# Designing a minibinder against a response regulatory domain

The surface this binder covers is mixed: an exposed aromatic patch, a greasy strip beside it, and a rim of acidic residues at one edge. It belongs to a response regulatory domain-containing protein from Desulfuromonas sp., and the binder is a minibinder of 68 residues. Every structure and every outcome described here is calculated, not measured.

Target sequence: MSSKKLKIMIVEDEKSVRESHTWFFEDLGNEVIFGEVPFSCDVWKGYSCTRNAPCADVLIIDHHLPGMKGLEFLADLKTKGCKRPFSNVLLISGDTTSIDMDKAKEIGVTVVQKPMEIEFLEAWLKNIKRPDDRQLNSIYLKSNKSDPN
Starting design: DDLLLDFRDIFKALLRAGDPDLAAEIFREYFEELAEVFAEQGDPRRLDAALLFRQFFQRRADRIRRRQ

In silico complex, binder last:
């Protein structure tokens, strides 16, 4: 019944799948931002992150991305200054037997086998940590400048 | 243009007609048929998306039946 509106980032390189998942999460009452790759992310580009707050409340990311595996990108985020709570990250894969589950646990991300189960997604979304209110206010004041996201 | 995206107008029309049980059943069947197509084409990513939507509409259909 009660659901919190979340800002959900979806990283998926196939357009029709990306837009269909966007509709799905918007139908559940959330705001969605999406991209084929996290091309505006400094860590994706090989640098450290200098942001002082997460880019979204939730990240849903495919393990098989152009040019890099999702788990490897998440490991880079963790070590290069990303401020997201990694418990709010969902790594999705069609073959979880190829994923280093010990590494996923060490980073703190949840791994889900495709196709995803709706009951799991709804329960998982209900337990999401929200950004700090101070950080939200700070980002809002600064994001009136040109933030690429 | 894309079968995963084309359903939206039909879904909205069925909701306006005021029969959400019929809408849920029609779209459960639609996505089941799409899953068969994507499986035959060897398109696992679209297959997985169709199966997610089939689950979504199956649950809506089940919820409506339980209220009766």
């Amino acid at each position: 019944m009660s659901s919190k509106k979340l800002k959900i980032m979806i990283v998926e390189d196939e357009k029709s799948v990306r837009e269909s998942h966007t509709w799905f999460f918007e139908d559940l009452g959330n705001e969605v931002i999406f991209g084929e790759v996290p091309f505006s992310c400094d860590v994706w580009k090989g640098y450290s992150c200098t942001r002082n707050a997460p880019c979204a409340d939730v990240l849903i990311i495919d393990h098989h991305l152009p040019g890099m595996k999702g788990l490897e990108f998440l490991a880079d985020l963790k070590t290069k200054g990303c401020k997201r709570p990694f418990s709010n990250v969902l790594l999705i894969s069609g073959d979880t037997t190829s994923i280093d589950m010990d590494k996923a646990k060490e980073i703190g991300v949840t791994v889900v086998q495709k196709p995803m189960e709706i009951e799991f997604l709804e329960a998982w979304l209900k337990n999401i940590k929200r950004p700090d209110d101070r950080q939200l206010n700070s980002i809002y004041l600064k994001s009136n400048k040109s933030d690429p996201n | 243009d894309d079968l995963l995206l084309d359903f939206r107008d039909i879904f909205k029309a069925l909701l306006r007609a005021g029969d959400p049980d019929l809408a849920a059943e029609i779209f459960r069947e639609y996505f089941e048929e799409l899953a068969e197509v994507f499986a035959e084409q060897g398109d696992p990513r679209r297959l997985d998306a169709a199966l997610l939507f089939r689950q979504f509409f199956q649950r809506r259909a089940d919820r409506i039946r339980r209220r009766q």

On the target, W23 and F24 form the aromatic patch, with S16, V17, S20 and D27 on the same helices. M116, I118 and L121 make the greasy strip, and E12, D13, E14 and D62 supply the acidic rim. The starting binder uses helix 1 and helix 3. Its F7, R8 and F11 meet W23, its L52, F53 and F56 cover the patch and strip, and its R45 and R46 face the acids.

1. The first variant combines R8→V and L52→F with F56→H. In the starting design, R8 touches W23, L52 reaches F24, M116 and I118, and F56 lies against W23 and F24. Predicted affinity increases by a large margin, so all three replacements are carried forward. F52 now also reaches S20, H21 and L121, while H56 keeps both aromatics and adds a hydrogen bond to D27. V8 has no steady target contact. A larger aromatic on the greasy strip and a polar ring near D27 probably both suit the site, but the three effects can't be separated.

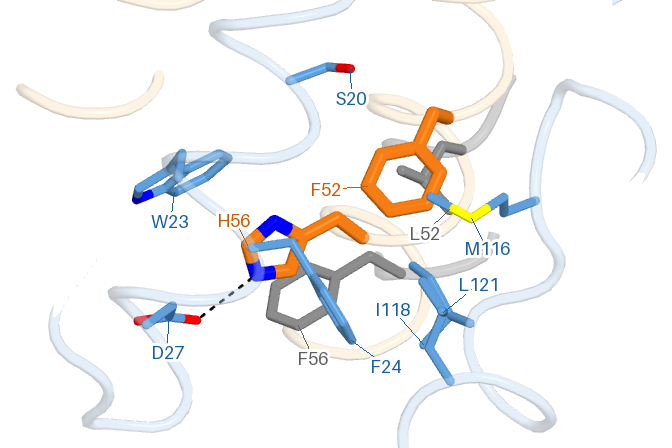
Replacements L52→F and F56→H near target residues S20, W23, F24, D27, M116, I118 and L121, with the old side chains gray, the new ones orange and the target blue. These views use one predicted model apiece and draw its polar contacts as dashes; only those that persist from model to model count as bonds in the text.

2. Next comes F11→S, on helix 1. F11 has no steady target contact in the best design so far. The calculation favors the serine, and it is kept. S11 doesn't touch the target either, but nearby L4 now meets S16 and V17, and V8 meets S20. A likely reason is that a large greasy ring gains little where it has no partner.

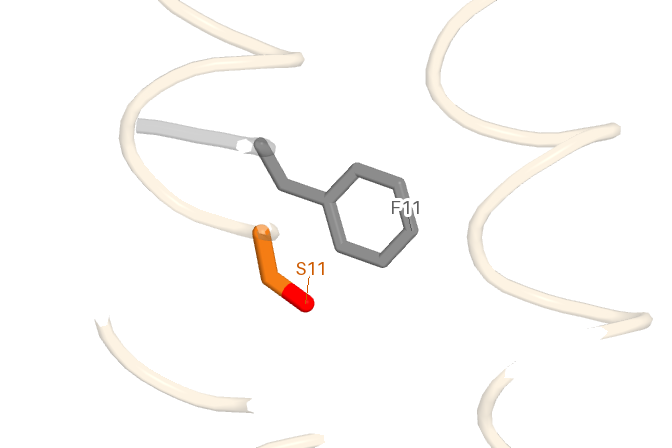
Replacement F11→S, with no target residue close enough to be drawn.

3. One position along, K12→R keeps the positive charge. K12 lies against the target's W23. This variant is predicted to bind far worse, and K12 stays. Yet R12 still touches W23 and adds salt bridges with E19 and E26. Contacts from L4 to V17, V8 to S20 and R60 to W23 disappear, though these changes don't clearly explain so large a drop.

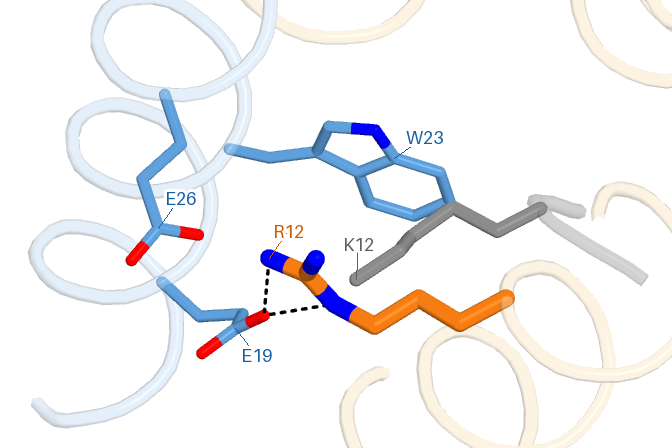
Replacement K12→R near target residues E19, W23 and E26.

4. Three replacements arrive together here: L4→Y, F53→S and H56→Y. L4 touches S16 and V17, F53 touches S20 and W23, and H56 holds W23, F24 and D27. Predicted binding is much weaker, and none is adopted. Y4 loses its target contacts, and S53 keeps only a hydrogen bond to S20. Y56 still bonds to D27 and gains I118. Lost greasy contact at 4 and 53 may contribute, but no single replacement can be blamed.

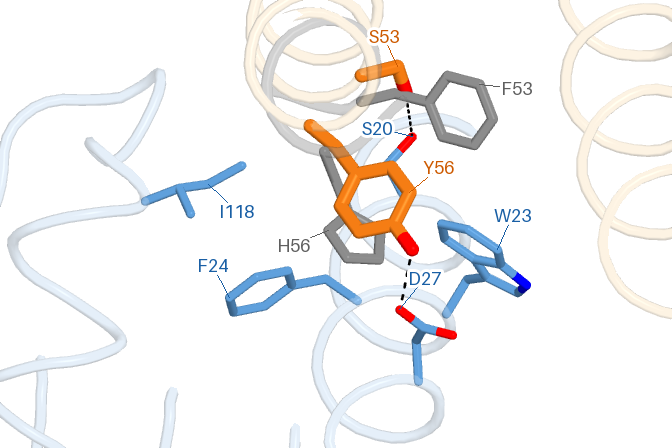
Replacements F53→S and H56→Y near target residues S20, W23, F24, D27 and I118.

5. V8→A is paired with F57→E. V8 touches S20, and F57 touches W23. The calculation strongly disfavors the pair, so the best design so far is unchanged. A8 reaches nothing on the target, while E57 still lies against W23. L4 also loses S16 and V17, and L15 loses W23. Alanine's smaller greasy surface may be part of the cause, but the role of E57 remains open.

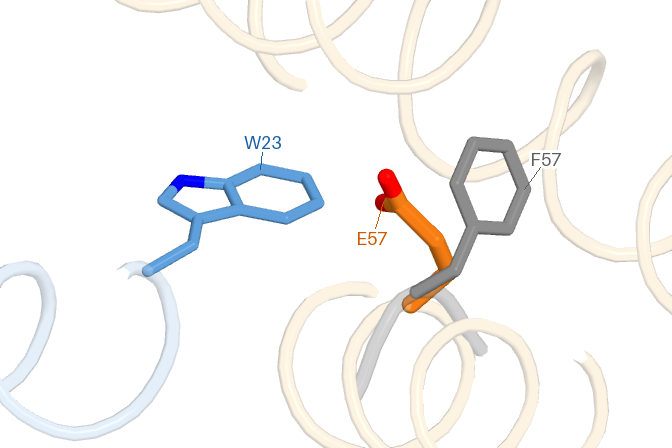
Replacement F57→E near target residue W23.

6. This variant joins L22→E and A24→E, both on helix 2 and away from the target, to F53→M on helix 3. F53 contacts S20 and W23. Predicted affinity increases, and all three replacements are carried forward. M53 keeps both of its predecessor's contacts, perhaps because methionine is also long and greasy. The glutamates touch nothing on the target, so the contacts can't show what they contribute.

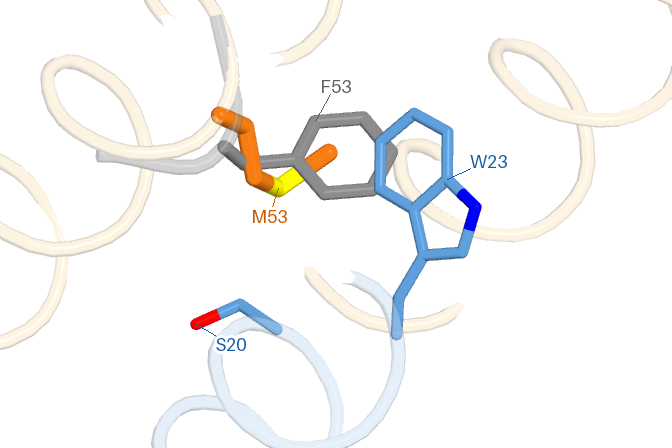
Replacement F53→M near target residues S20 and W23.

7. H56→W and F57→V are tried together. H56 touches W23, F24 and D27, with a hydrogen bond to D27, and F57 is only marginally near W23. The pair is predicted to bind far worse and is dropped. W56 keeps the old contacts, hydrogen bond included, and adds L28 and I118. V57 touches W23. Meanwhile L4 loses V17 and V8 loses S20. The bulk of tryptophan may disturb the fit, though the pairing leaves that uncertain.

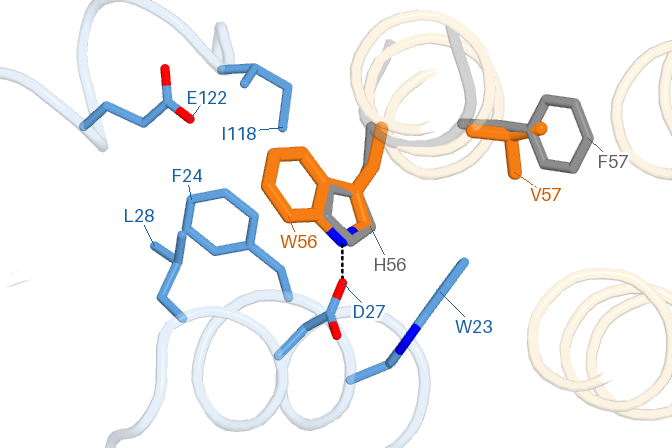
Replacements H56→W and F57→V near target residues W23, F24, D27, L28, I118 and E122.

8. Two arginines on helix 3 change: R59→M and R60→V. R59 touches I118 and forms a salt bridge with E122, while R60 forms one with D27. Predicted binding is stronger, and both replacements are kept. M59 now lies against F24 and I118, V60 is just at the edge of D27, and the binder's R63 takes over the salt bridge to D27. Methionine probably suits its greasy neighbors better than a charged side chain does.

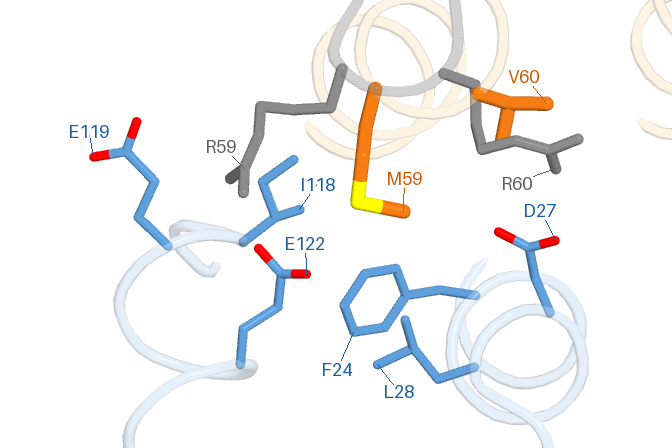
Replacements R59→M and R60→V near target residues F24, D27, L28, I118, E119 and E122.

9. V60→R restores the arginine at 60 while leaving M59 in place. V60 has only a marginal contact with D27. Predicted affinity hardly moves, and V60 stays. R60 regains its salt bridge with D27, to no clear benefit, perhaps because R63 already serves that acid. The comparison also suggests that the previous gain came mainly from M59.

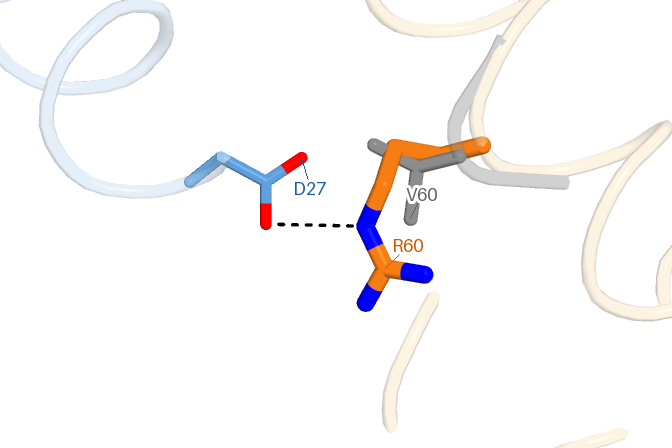
Replacement V60→R near target residue D27.

10. R45→K swaps one positive side chain for another. R45 forms salt bridges with E12, D13 and D62, although the target's like-charged K114 is close by. The calculation finds no real difference, and R45 is retained. K45 keeps all of those salt bridges and adds contact with V17. Positive charge seems to be what matters among these acids, more than the exact side chain.

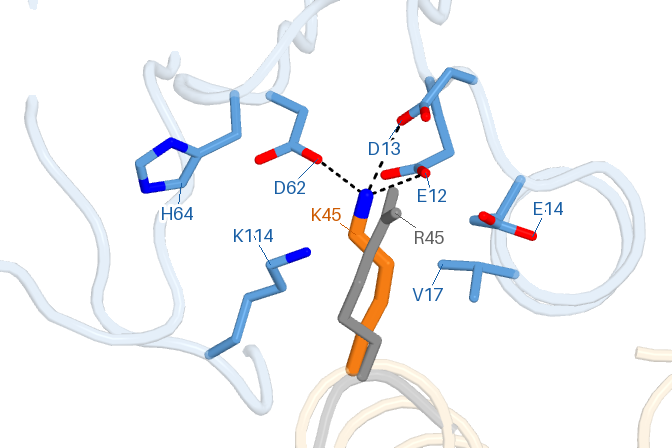
Replacement R45→K near target residues E12, D13, E14, V17, D62, H64 and K114.

11. A49→L enlarges a small side chain in the middle of helix 3. A49 touches V17. Predicted binding becomes much weaker, and the alanine remains. L49 meets S16 instead of V17, while D2 loses its hydrogen bond to S16, L4 loses V17 and R45 loses its salt bridge with D62. Leucine is probably too large for this spot and upsets its surroundings.

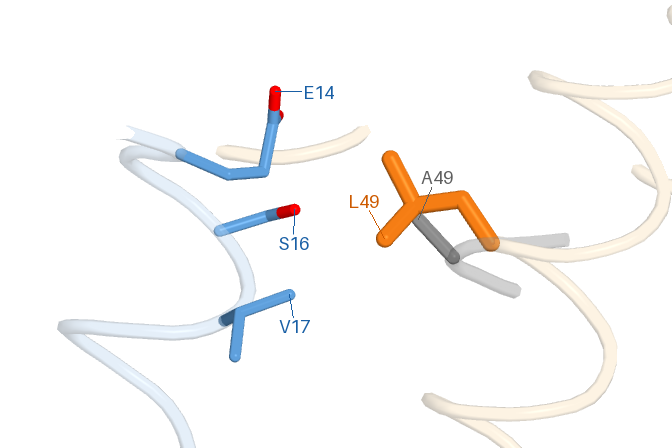
Replacement A49→L near target residues E14, S16 and V17, with the old binder laid onto the new pose.

12. Helix 1 takes S11→N together with K12→E. Both S11 and K12 touch W23. The pair is strongly disfavored by the calculation and goes no further. N11 loses W23, whereas E12 keeps it and adds a hydrogen bond. Around them, L4 loses V17, L5 loses S16, and V8 moves from S20 to W23. The larger N11 may disturb this helix, but the pair can't be untangled.

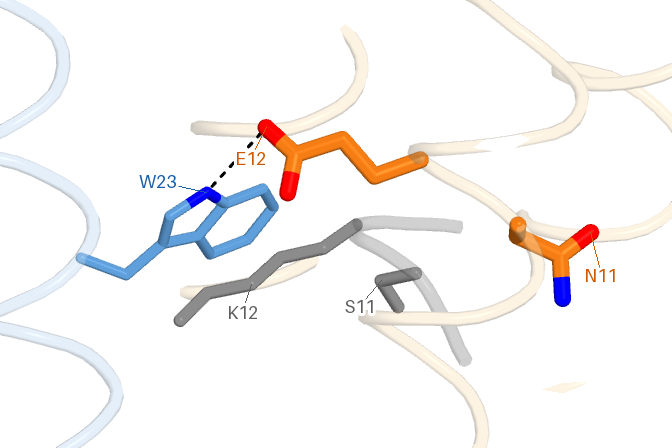
Replacements S11→N and K12→E near target residue W23.

13. S11→A, R46→T and R63→K come as a set. S11 touches W23, R46 forms a salt bridge with E14, and R63 forms one with D27. This variant is predicted to bind far worse, so all three original residues stay. A11 still meets W23, but T46 and K63 form neither salt bridge. Losing those charge pairs is a plausible cause, with the shares of each replacement unknown.

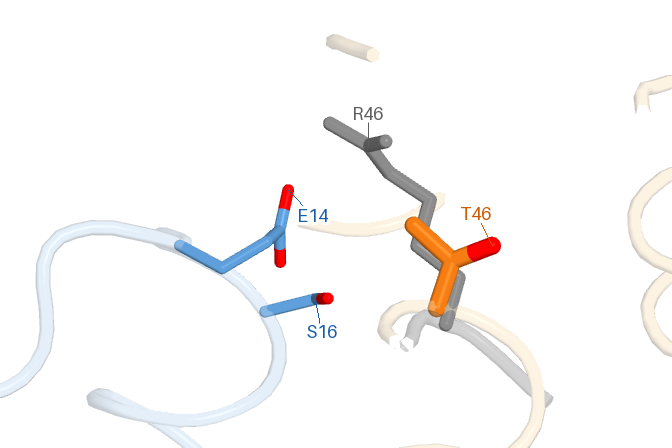
Replacement R46→T near target residues E14 and S16.

14. M53→L exchanges one greasy side chain for another. M53 touches S20. Predicted affinity is essentially level, and M53 stays. L53 lies against W23 instead, while F52 picks up S20. The similar greasy character of the two side chains probably explains the small effect.

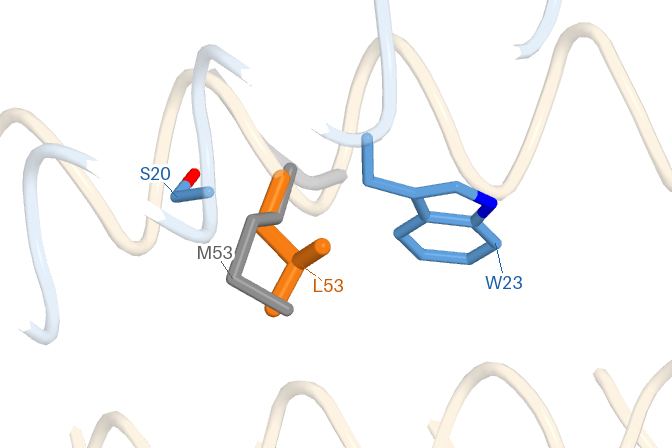
Replacement M53→L near target residues S20 and W23.

15. L51→F puts an aromatic ring at a position where L51 touches P115. The calculation barely separates the two designs, and L51 is retained. F51 still meets P115, though L5 loses S16. Either greasy side chain appears able to cover the proline.

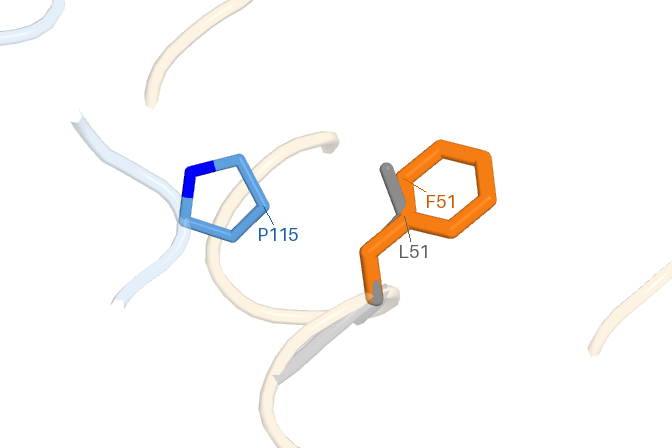
Replacement L51→F near target residue P115.

16. R45→V is combined with M53→N. R45 holds E12, D13 and D62, and M53 touches S20. Predicted binding is far weaker, and both are rejected. The binder shifts on the target. V45 is left with only a marginal contact to E14, although N53 forms hydrogen bonds to S16 and S20. An uncharged side chain can't pair with the acids, which probably hurts, but N53 may contribute too.

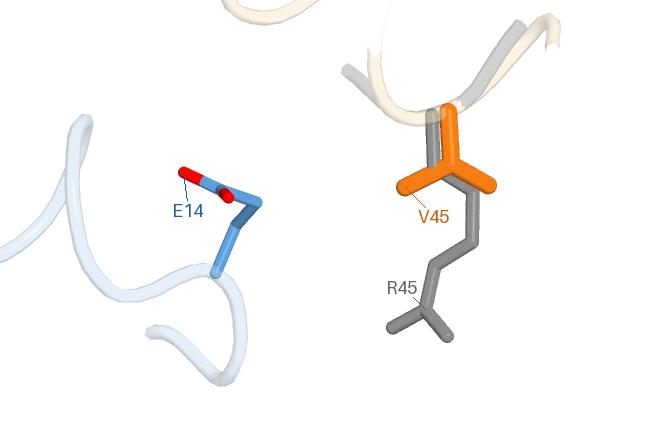
Replacement R45→V near target residue E14, with the old binder laid onto the new pose.

17. S11→I is tried alone. S11 touches W23. It is predicted to bind far worse, and S11 stays. I11 has no steady target contact, L4 loses S16 and V17, and V8 trades S20 for W23. The bulkier greasy side chain probably disturbs how helix 1 sits.

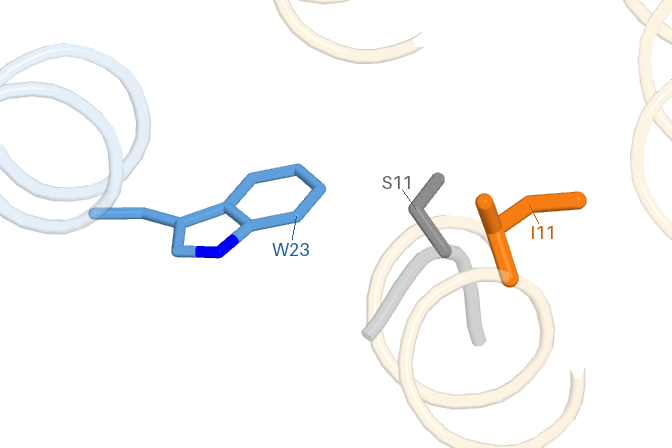
Replacement S11→I near target residue W23.

18. D2→L, Q55→F and H56→I are introduced together. D2 has a hydrogen bond to S16, Q55 has hydrogen bonds to the backbone of M116 and I118, and H56 has one to D27. Predicted affinity decreases sharply, and none is kept. The calculation gives no trustworthy placement for this variant, so its new contacts can't be described. All three new side chains are greasy and can't replace those hydrogen bonds, which may be the reason.

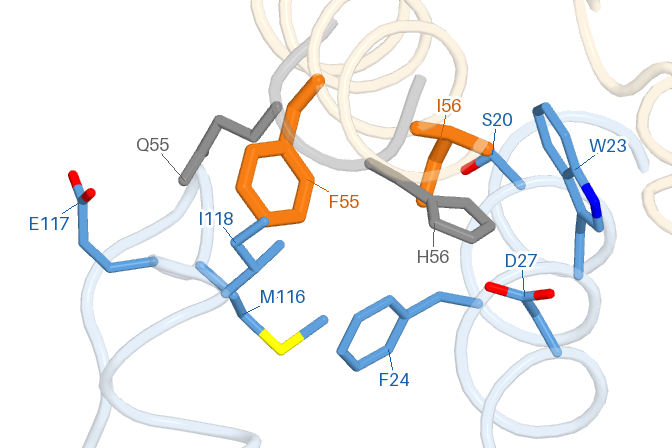
Replacements Q55→F and H56→I near target residues S20, W23, F24, D27, M116, E117 and I118, with the variant laid onto the earlier design's pose.

The overall best is therefore the design from variant 8, predicted to bind far better than the start. It carries V8, S11, E22, E24, F52, M53, H56, M59 and V60.

Final design: DDLLLDFVDISKALLRAGDPDEAEEIFREYFEELAEVFAEQGDPRRLDAALFMRQHFQMVADRIRRRQ

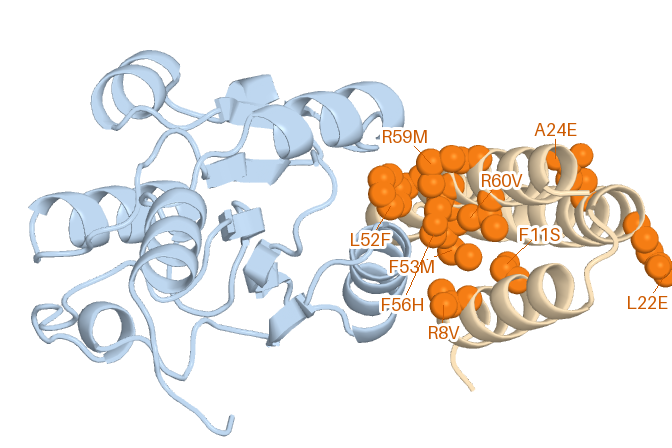
The whole final complex, with the target pale blue, the binder pale orange, and the side chains that differ from the start shown as orange spheres.

What does this target want from a binder? The predictions favor a greasy core on helix 3: F52 over F24, M116, I118 and L121, with M59 beside it. Position 53 accepts methionine or leucine, and 51 accepts leucine or phenylalanine. H56 sits between the aromatics and D27; tyrosine, tryptophan and isoleucine there all appear in losing variants, but never alone.

Against the acidic rim, position 45 should be positive, as either arginine or lysine. R46 and R63 also look useful for their salt bridges, though they were only tested together with a change at 11. Position 60 matters little once M59 and R63 are present.

Helix 1 is less forgiving. Tested alone, serine at 11 is favored over phenylalanine and isoleucine, and lysine at 12 over arginine. On helix 3, position 49 should stay small. Keeping L4, V8, D2 and Q55 is the cautious choice, since their replacements came only in losing combinations.

The predictions advise against bulk at 49, greasy bulk at 11, and loss of positive charge at 45. They also warn against judging a replacement by its new contacts alone: R12 gains salt bridges and is still predicted to bind far worse.